Side-chain swaps in an antibody Fv directed at a cyanobacterial NUDIX protein

The target was a NUDIX domain-containing protein from Cyanobacteriota. Its site consisted largely of loops and strands, where acidic side chains lay among aromatic and aliphatic ones.

Target sequence: MNYPVSERVGAFIIRKNVKSLYELLLFEHPDCEESPIQIPGGGIESGESIEAALNREIHEESGLTNLKIIRKLGIADICWLDTKITNRRHCFLLEASFITRDRWEHIVHGDGIDAGFRFSYFWHRPAIDFTLPDEFRVFMTPHHIPELYNSVS

Starting Fv: VH: EVQLVQSGAEVKKPGESLKISCKGSGYVFKPYGIGWVRQMPGKGLEWMGDIIIWNDKATYSEKFKVQVTISADKSISTAYLQWSSLKASDTAMYYCARLVVYLPYYYETYMFYWGQGTLVTVSS VL: DIVMTQTPLSLSVTPGQPASISCRSSQSLVDPLGNQALHWYLQKPGQSPQLLIYKGSNRFSGVPDRFSGSGSGTDFTLKISRVEAEDVGVYYCSQTVDFPYTFGQGTKVEIK

Structure prediction before any mutation:
């Protein structure tokens, strides 16, 4: 079946730490323990370009601005039977090496459905003991983001 | 401690309106959902519908869609189940339960905290 | 609608003996994240339902380890390794992969 598509963005934000190793920005939802660890992202609004939506969602959900897009990673589609919607996520890799904070909390801004939620941000190097939802995990490979996997010369 | 406290038992006549409540405490209300489950006397459990608190989106089983309204008031951490015109066949126990929801537009609906139930009796 | 079929519908168990309840769905319960969207509840006499097992095999907080869930796709099993008097009640499986969310008919467990 062809379900309606909800167009969305996803931000894989990396920084180089003091040891010159790349880390990925992740967040958790302290007020909803059951929520998985995630990356910033959200819906593309009517008439909004993909890059405009990406920058807007990063700012609203994390407080970060002026990040440099390195490249587009690809598109991940997840089709939900109960809501009858295909979530189509355009995922991007972004550089944030100028950020030195290791952890912070952010109250989501704007007038979106998640406004007022408290997100707790931290940096992580990829390891086998960390699981993201499938729509994000597909890009967590040395092929897609070699920067995060220093074992590849 | 997570608690869902429902309003007390109701005795009504056919054609009357009714609004029953489910108040959440011990947790942050907004990121979750509240589902409603009917249990007719001597019968099993039926999902009636649910509401996602942060966006006020209610979803209904087709069986109940025109019979009830599900709503919430975030300011007092309370969800509601409401009939505009009760029927004798609405006699049942009604439970609320807290749902886990993933951002931004999908959710999982396992119900790990339940209210104590509200008995609704509709008789002439 | 996804039909959830429980067997048996009634079970009489000697204390300390194992019990097993089957739940079969008319469609796969695997969600897009790879989870088994199948859950088990117990309703003790005169009480609200309580969650035992979520997503096929995960025990909810405070649930004794004598309860275990297994299975995938369309066939699921709840096992109680040693039935105790406090385990009496009606057990329900439930799916949350497609609307309307549905429950099995229930399995009444009693002590002999």
């Amino acid at each position: 079946m062809n379900y309606p598509v909800s167009e969305r963005v996803g931000a894989f934000i990396i920084r180089k730490n003091v040891k010159s190793l790349y880390e990925l920005l992740l967040f958790e939802h302290p007020d909803c323990e059951e929520s998985p660890i995630q990356i910033p992202g959200g819906g593309i609004e009517s008439g909004e370009s993909i890059e405009a939506a990406l920058n807007r969602e990063i700012h609203e959900e994390s407080g970060l601005t002026n990040l440099k897009i390195i490249r587009k990673l690809g598109i991940a589609d997840i089709c939900w039977l109960d809501t009858k919607i295909t979530n189509r996520r355009h995922c991007f890799l972004l550089e944030a090496s100028f950020i030195t904070r290791d952890r912070w909390e952010h109250i989501v801004h704007g007038d979106g459905i998640d406004a007022g939620f408290r997100f707790s941000y931290f940096w992580h190097r990829p390891a086998i003991d960390f699981t993201l939802p499938d729509e994000f995990r597909v890009f967590m490979t040395p092929h897609h983001i070699p920067e995060l996997y220093n074992s590849v010369s | 401690e997570v608690q869902l406290v429902q309003s007390g038992a109701e005795v009504k006549k056919p054609g009357e309106s009714l609004k029953i409540s489910c108040k959440g405490s011990g947790y942050v209300f907004k990121p979750y959902g509240i589902g409603w489950v009917r249990q007719m006397p001597g019968k099993g459990l039926e999902w009636m519908g649910d509401i996602i608190i942060w966006n006020d989106k209610a979803t209904y089983s087709e069986k109940f869609k025109v019979q009830v309204t599900i709503s919430a008031d975030k300011s007092i951490s309370t969800a509601y189940l409401q009939w505009s015109s009760l029927k004798a066949s609405d006699t049942a126990m009604y439970y609320c339960a807290r749902l886990v929801v993933y951002l931004p537009y999908y959710y999982e609906t396992y119900m790990f905290y339940w209210g104590q139930g509200t008995l609704v009796t509709v008789s002439s | 609608d996804i039909v959830m079929t429980q067997t048996p519908l009634s079970l009489s168990v000697t204390p300390g003996q194992p019990a097993s309840i089957s739940c079969r769905s008319s469609q796969s319960l695997v969600d897009p994240l790879g989870n088994q969207a199948l859950h088990w509840y117990l309703q003790k006499p005169g009480q609200s339902p309580q969650l035992l097992i979520y997503k096929g095999s995960n025990r909810f907080s405070g649930v004794p380890d004598r309860f275990s869930g297994s299975g995938s796709g369309t066939d699921f099993t709840l096992k109680i390794s040693r039935v105790e008097a406090e385990d009496v009640g009606v057990y329900y499986c439930s799916q949350t992969v497609d609307f309307p969310y549905t429950f099995g008919q229930g399995t009444k467990v009693e002590i002999k």

All structures and effects on binding described here were computed rather than measured. Heavy- and light-chain residues carry the prefixes H: and L:, target residues carry none, and numbering is sequential along each chain.

In the starting model, the heavy chain covered the target loop from D31 to P36 and the region around F117, while the light chain met the stretch from I78 to K84. Each mutant was made from, and compared with, the best design so far, termed the reference.

1. The first mutant was H:Y106→E/L:P32→F. H:Y106, in CDR-H3, had only grazed W80, whereas L:P32, in CDR-L1, had rested against I78 and W80. The mutant was predicted to bind far less avidly than the reference and was set aside. It could not be placed reliably on the target. A bulky ring replacing proline may have disturbed CDR-L1, or the added negative charge may have suited this acidic site poorly, but the two effects were not separated.

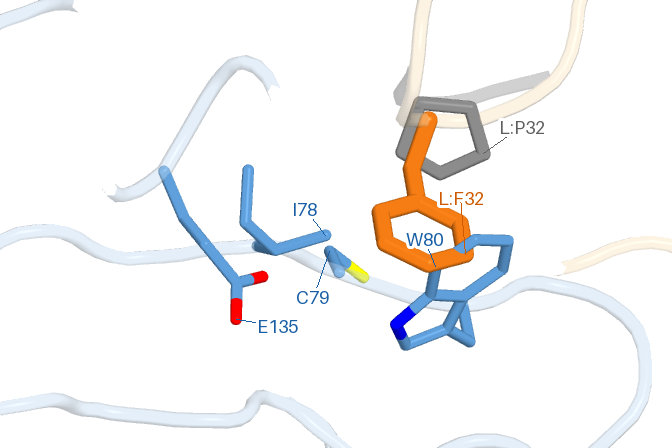
L:P32→F, with the mutant laid onto the earlier design's pose, showing the old side chain in gray, the new one in orange, and target residues I78, C79, W80 and E135 in blue. Each close-up shows one of several predicted models, with close polar atoms joined by dashes; a bond that most other predictions lack is treated as absent in the text.

2. The swap H:R98→K altered a CDR-H3 arginine that had formed a salt bridge with E34. Applied to the reference, it was computed to be about neutral for binding, and arginine was retained. Lysine made no lasting contact with the target, while H:P31 gained one with D31. The salt bridge therefore seemed to contribute little, unless the new packing offset its loss.

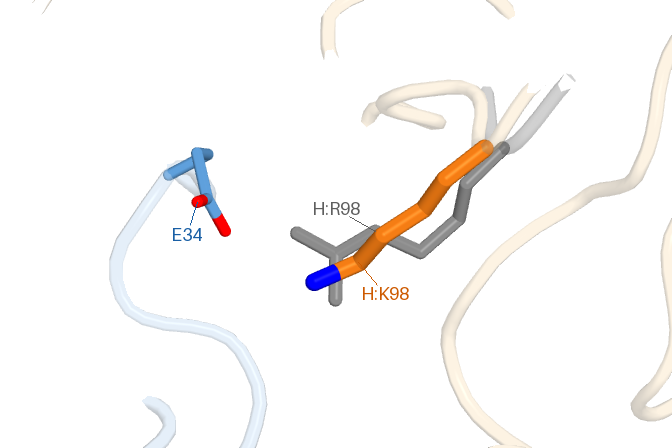
H:R98→K, shown with target residue E34.

3. The mutant H:Y32→H/H:Y102→S replaced two tyrosines. In CDR-H1, H:Y32 had lain against C32 and E34 and hydrogen-bonded to the latter; in CDR-H3, H:Y102 had covered S35 and P36. In terms of predicted binding, the pair made the Fv far inferior to the reference and was dropped. No dependable model of the complex emerged. Shrinking two side chains on the same target loop plausibly removed much of its support, although this mutant could not apportion the loss.

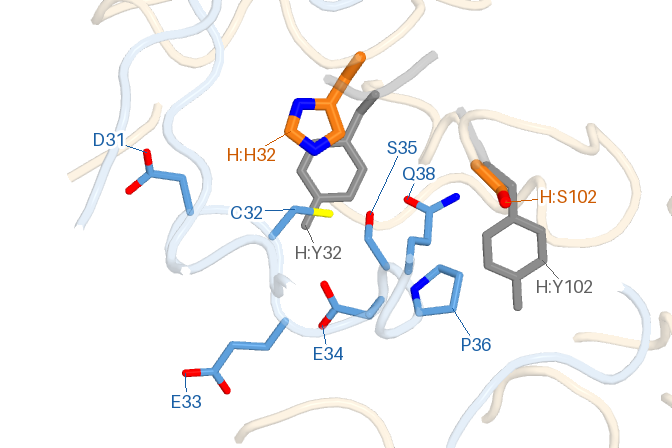
H:Y32→H/H:Y102→S, shown with target residues D31 to P36 and Q38.

4. The single swap H:Y32→L put leucine in place of the tyrosine that contacted C32 and E34. The prediction was that binding went sharply down, and the reference stood. The mutant's position on the target was uncertain, so its contacts could not be read. Leucine has neither a flat ring nor a hydroxyl, which suggested that hydrophobic bulk alone was insufficient beside E34.

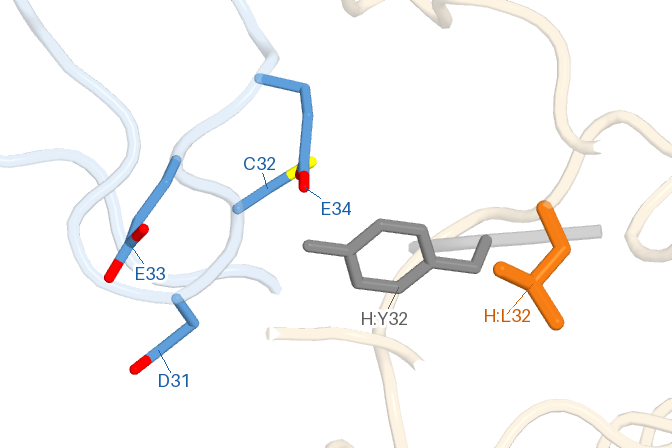
H:Y32→L, shown with target residues D31, C32, E33 and E34.

5. Next came H:K30→I/L:L33→M. H:K30, in CDR-H1, had hydrogen-bonded to the backbone of A115 and leaned on F117, and L:L33, in CDR-L1, had packed against W80. This mutant lost predicted affinity and was not kept. Its binding geometry remained unresolved. An isoleucine side chain cannot donate the hydrogen bond, and flexible methionine may have fitted W80 less snugly; either could have been responsible.

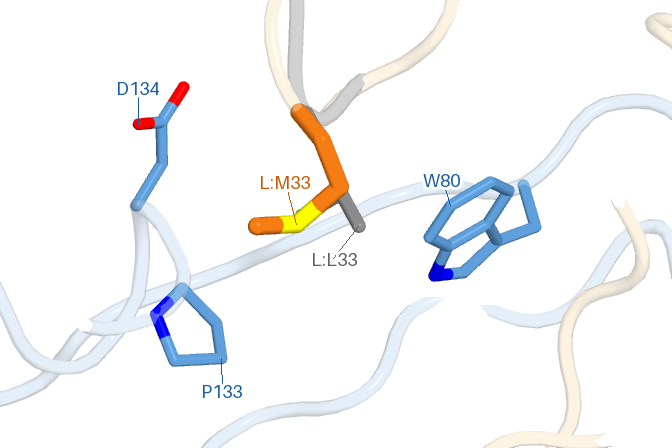
L:L33→M, shown with target residues W80, P133 and D134.

6. The swap L:P32→V changed only the CDR-L1 proline that sat against I78 and W80. Modelled binding afterwards was far weaker, and proline stayed. No trustworthy arrangement of the complex was obtained. Because valine is nonpolar and close to proline in size, the result pointed to proline's ring shape or its restraint of the backbone, a reading also consistent with the phenylalanine-bearing first mutant.

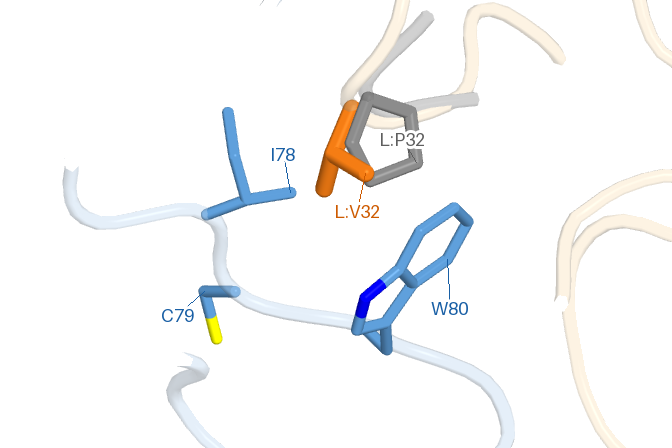
L:P32→V, shown with target residues I78, C79 and W80.

7. The swap L:A37→R lengthened a CDR-L1 residue that had made no persistent contact with the target. The mutant was expected to bind more avidly and became the new reference. Arginine itself only brushed W80, but CDR-H3 gained packing, with H:Y105 on Q38, H:Y106 on P36 and H:Y107 on W80. The benefit may thus have been indirect, through repositioning of that loop, and a positive charge may also have complemented the acidic site.

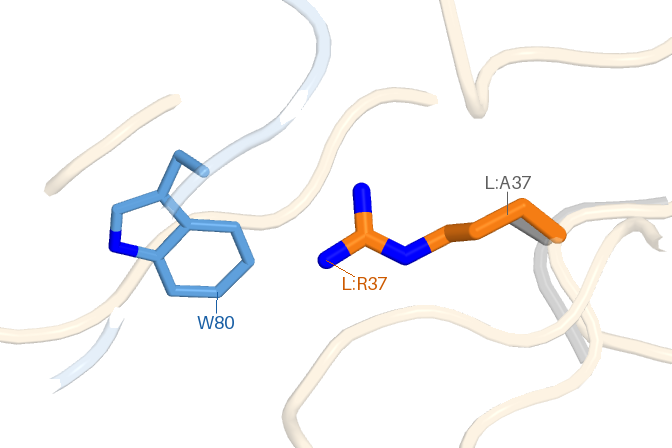
L:A37→R, shown with target residue W80.

8. H:Y32→L was then made in the reference carrying L:R37, where the tyrosine still touched C32 and hydrogen-bonded to E34. In this background the swap strongly disfavored computed binding and was rejected. Leucine held no stable contact with the target. Elsewhere, H:Y106 shifted from P36 to W80, H:Y102 met P36 and H:Y105 bonded to the I39 backbone, while H:P31 left H29 and H:Y107 left W80. These rearrangements apparently could not replace the tyrosine's hold on C32 and E34.

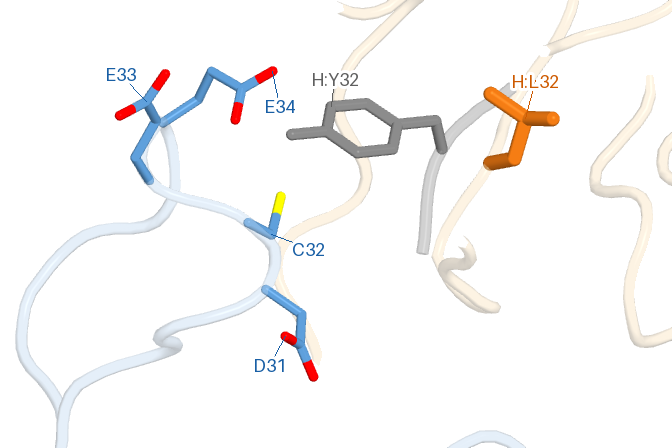
H:Y32→L, shown with target residues D31 to E34.

9. The swap H:Y32→H placed a smaller aromatic ring at the same position beside C32 and E34. For predicted binding, it made the Fv inferior to the reference, and tyrosine was kept. Histidine preserved the contact with C32 but not those with E34. H:P31 lost its packing on H29 and C32, and H:Y107 its hydrogen bond to D82, although the gains included a salt bridge from L:R37 to D82. The milder penalty than with leucine suggested that a flat ring supplied part of what was needed, and that tyrosine's reach to E34 supplied the rest.

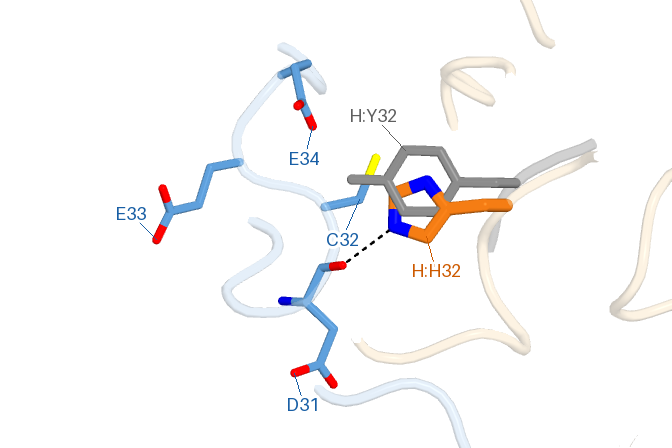
H:Y32→H, shown with target residues D31 to E34.

10. The swap H:F112→N replaced a CDR-H3 phenylalanine that had pressed against E34. Here the prediction was that binding went up, and the mutant became the reference. Asparagine hydrogen-bonded to E34, and its amide was probably a better partner for a carboxylate than a nonpolar ring had been. Adjustments along the loop may also have counted: H:Y102 gained contact with P36, the H:L103 backbone bonded to S35, and H:Y105 exchanged its contacts with Q38 and G41 for a hydrogen bond to E135.

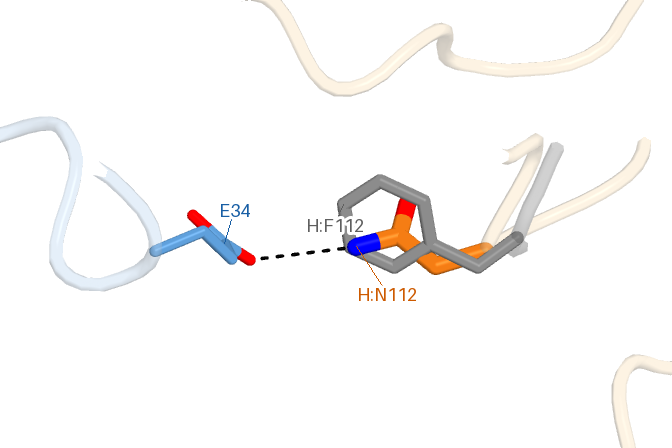
H:F112→N, shown with target residue E34.

11. The swap L:D98→E extended a CDR-L3 aspartate that had touched L81 and formed a salt bridge with K84. The mutant roughly kept its predicted affinity, and the reference was unchanged. Glutamate merely skimmed L81 and D82, and the salt bridge was gone. As with H:R98, an ion pair visible in the model appeared to add little overall, perhaps because water solvates such charges nearly as well.

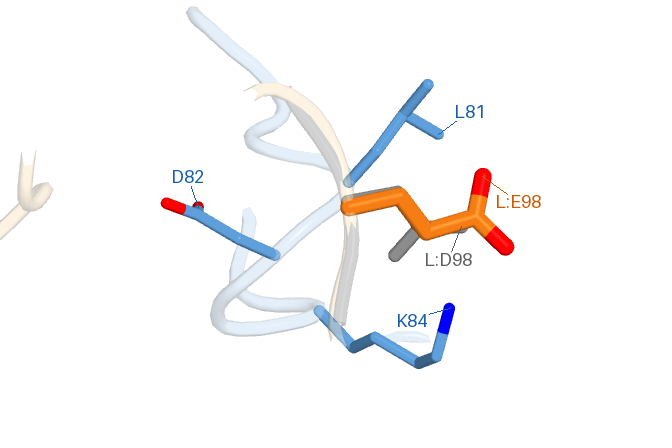
L:D98→E, shown with target residues L81, D82 and K84.

12. The mutant H:W54→A/L:L33→I changed both chains. H:W54, in CDR-H2, had covered I113 and F117, and L:L33 had lain against W80. Computed binding after these swaps was stronger, and both entered the reference. H:A54 still touched I113, while L:I33 reached I78 and D134 as well as W80. H:P31 gained packing on H29, H:L103 on I113 and H:P104 on D114, although the hydrogen bonds to S35 and E135 were lost. Isoleucine's branching may have fitted the W80 patch better, or removing tryptophan may have given CDR-H3 room to settle; neither swap was tested alone.

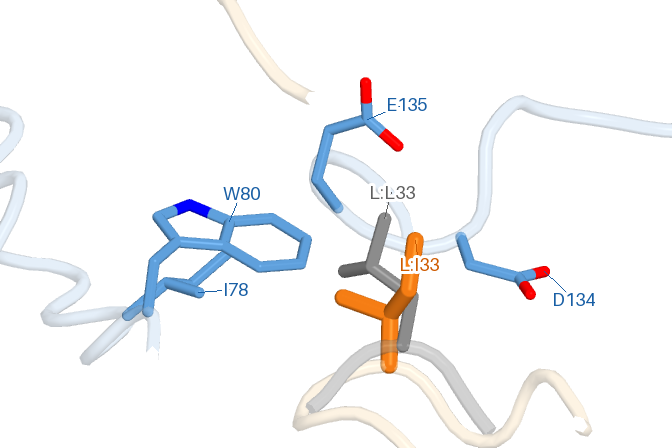
L:L33→I, shown with target residues I78, W80, D134 and E135.

13. In H:N55→S/H:L103→N, both original residues had contacted I113, from CDR-H2 and CDR-H3 respectively. H:L103 had also touched F117 and bonded through its backbone to Q38. The mutant was predicted to bind about as well as the reference and was not adopted. Serine maintained the I113 contact, but H:N103 had no steady partner, H:P104 left D114 and H:Y105 left R89. The contacts did not explain why these losses cost so little.

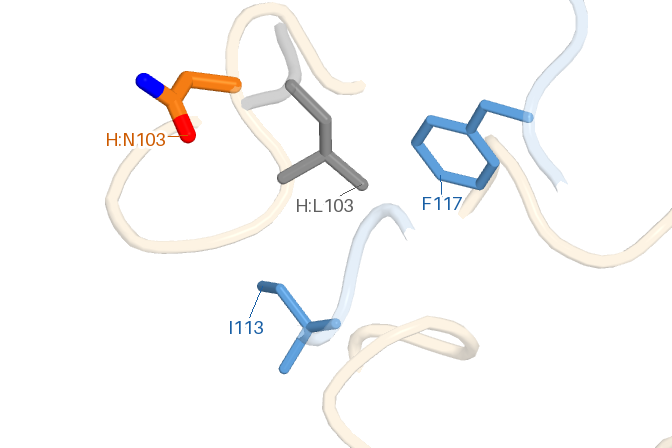
H:L103→N, shown with target residues I113 and F117.

14. The swap H:V100→G removed a CDR-H3 side chain that had rested on E34. Applied to the reference, it disfavored modelled binding, so valine remained. Glycine made no sustained contact, and H:Y102 lost its packing on E34, H:L103 on F117 and H:P104 on D114. The spread of these losses suggested that valine braced the loop in addition to touching the target, and that glycine left it too flexible.

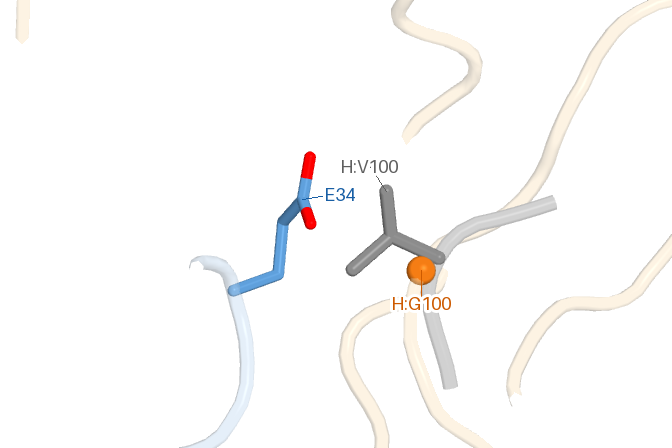
H:V100→G, shown with target residue E34.

The best design overall was mutant 12, which carried H:W54→A/H:F112→N/L:L33→I/L:A37→R. It was predicted to bind far better than the starting Fv, and its interface was modelled with confidence.

Final Fv: VH: EVQLVQSGAEVKKPGESLKISCKGSGYVFKPYGIGWVRQMPGKGLEWMGDIIIANDKATYSEKFKVQVTISADKSISTAYLQWSSLKASDTAMYYCARLVVYLPYYYETYMNYWGQGTLVTVSS VL: DIVMTQTPLSLSVTPGQPASISCRSSQSLVDPIGNQRLHWYLQKPGQSPQLLIYKGSNRFSGVPDRFSGSGSGTDFTLKISRVEAEDVGVYYCSQTVDFPYTFGQGTKVEIK

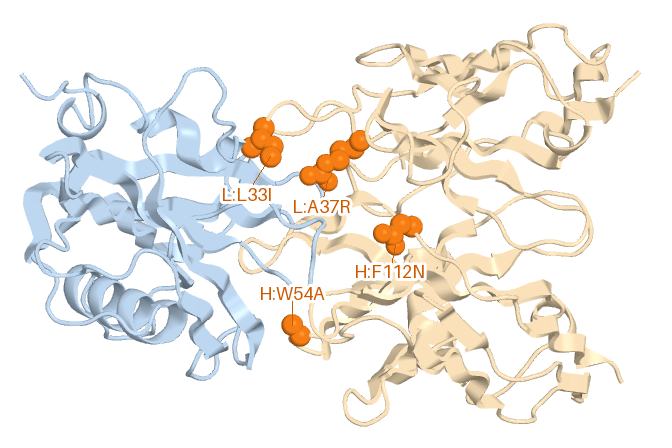
The whole final complex, with the target in pale blue, the Fv in pale orange and the side chains that differ from the start as orange spheres.

Taken together, the predictions favored a binder that surrounded E34 with hydrogen-bond donors and close packing: tyrosine at H:32, asparagine rather than phenylalanine at H:112, and valine at H:100. At the hydrophobic patch of I78 and W80 they favored proline at L:32, with arginine nearby at L:37, where it seemed to act mostly indirectly. Isoleucine at L:33 and a small alanine at H:54 were supported only as a pair. The salt bridges of H:R98 and L:D98 appeared less important, and H:55 and H:103 tolerated a joint change to serine and asparagine.

The predictions disfavored leucine or histidine at H:32, valine at L:32 and glycine at H:100. They also disfavored the combinations H:Y106→E/L:P32→F, H:Y32→H/H:Y102→S and H:K30→I/L:L33→M, without establishing each swap's share. The preferred binder offered polar partners to E34, compact nonpolar side chains to W80, and loop residues likely to hold both in place.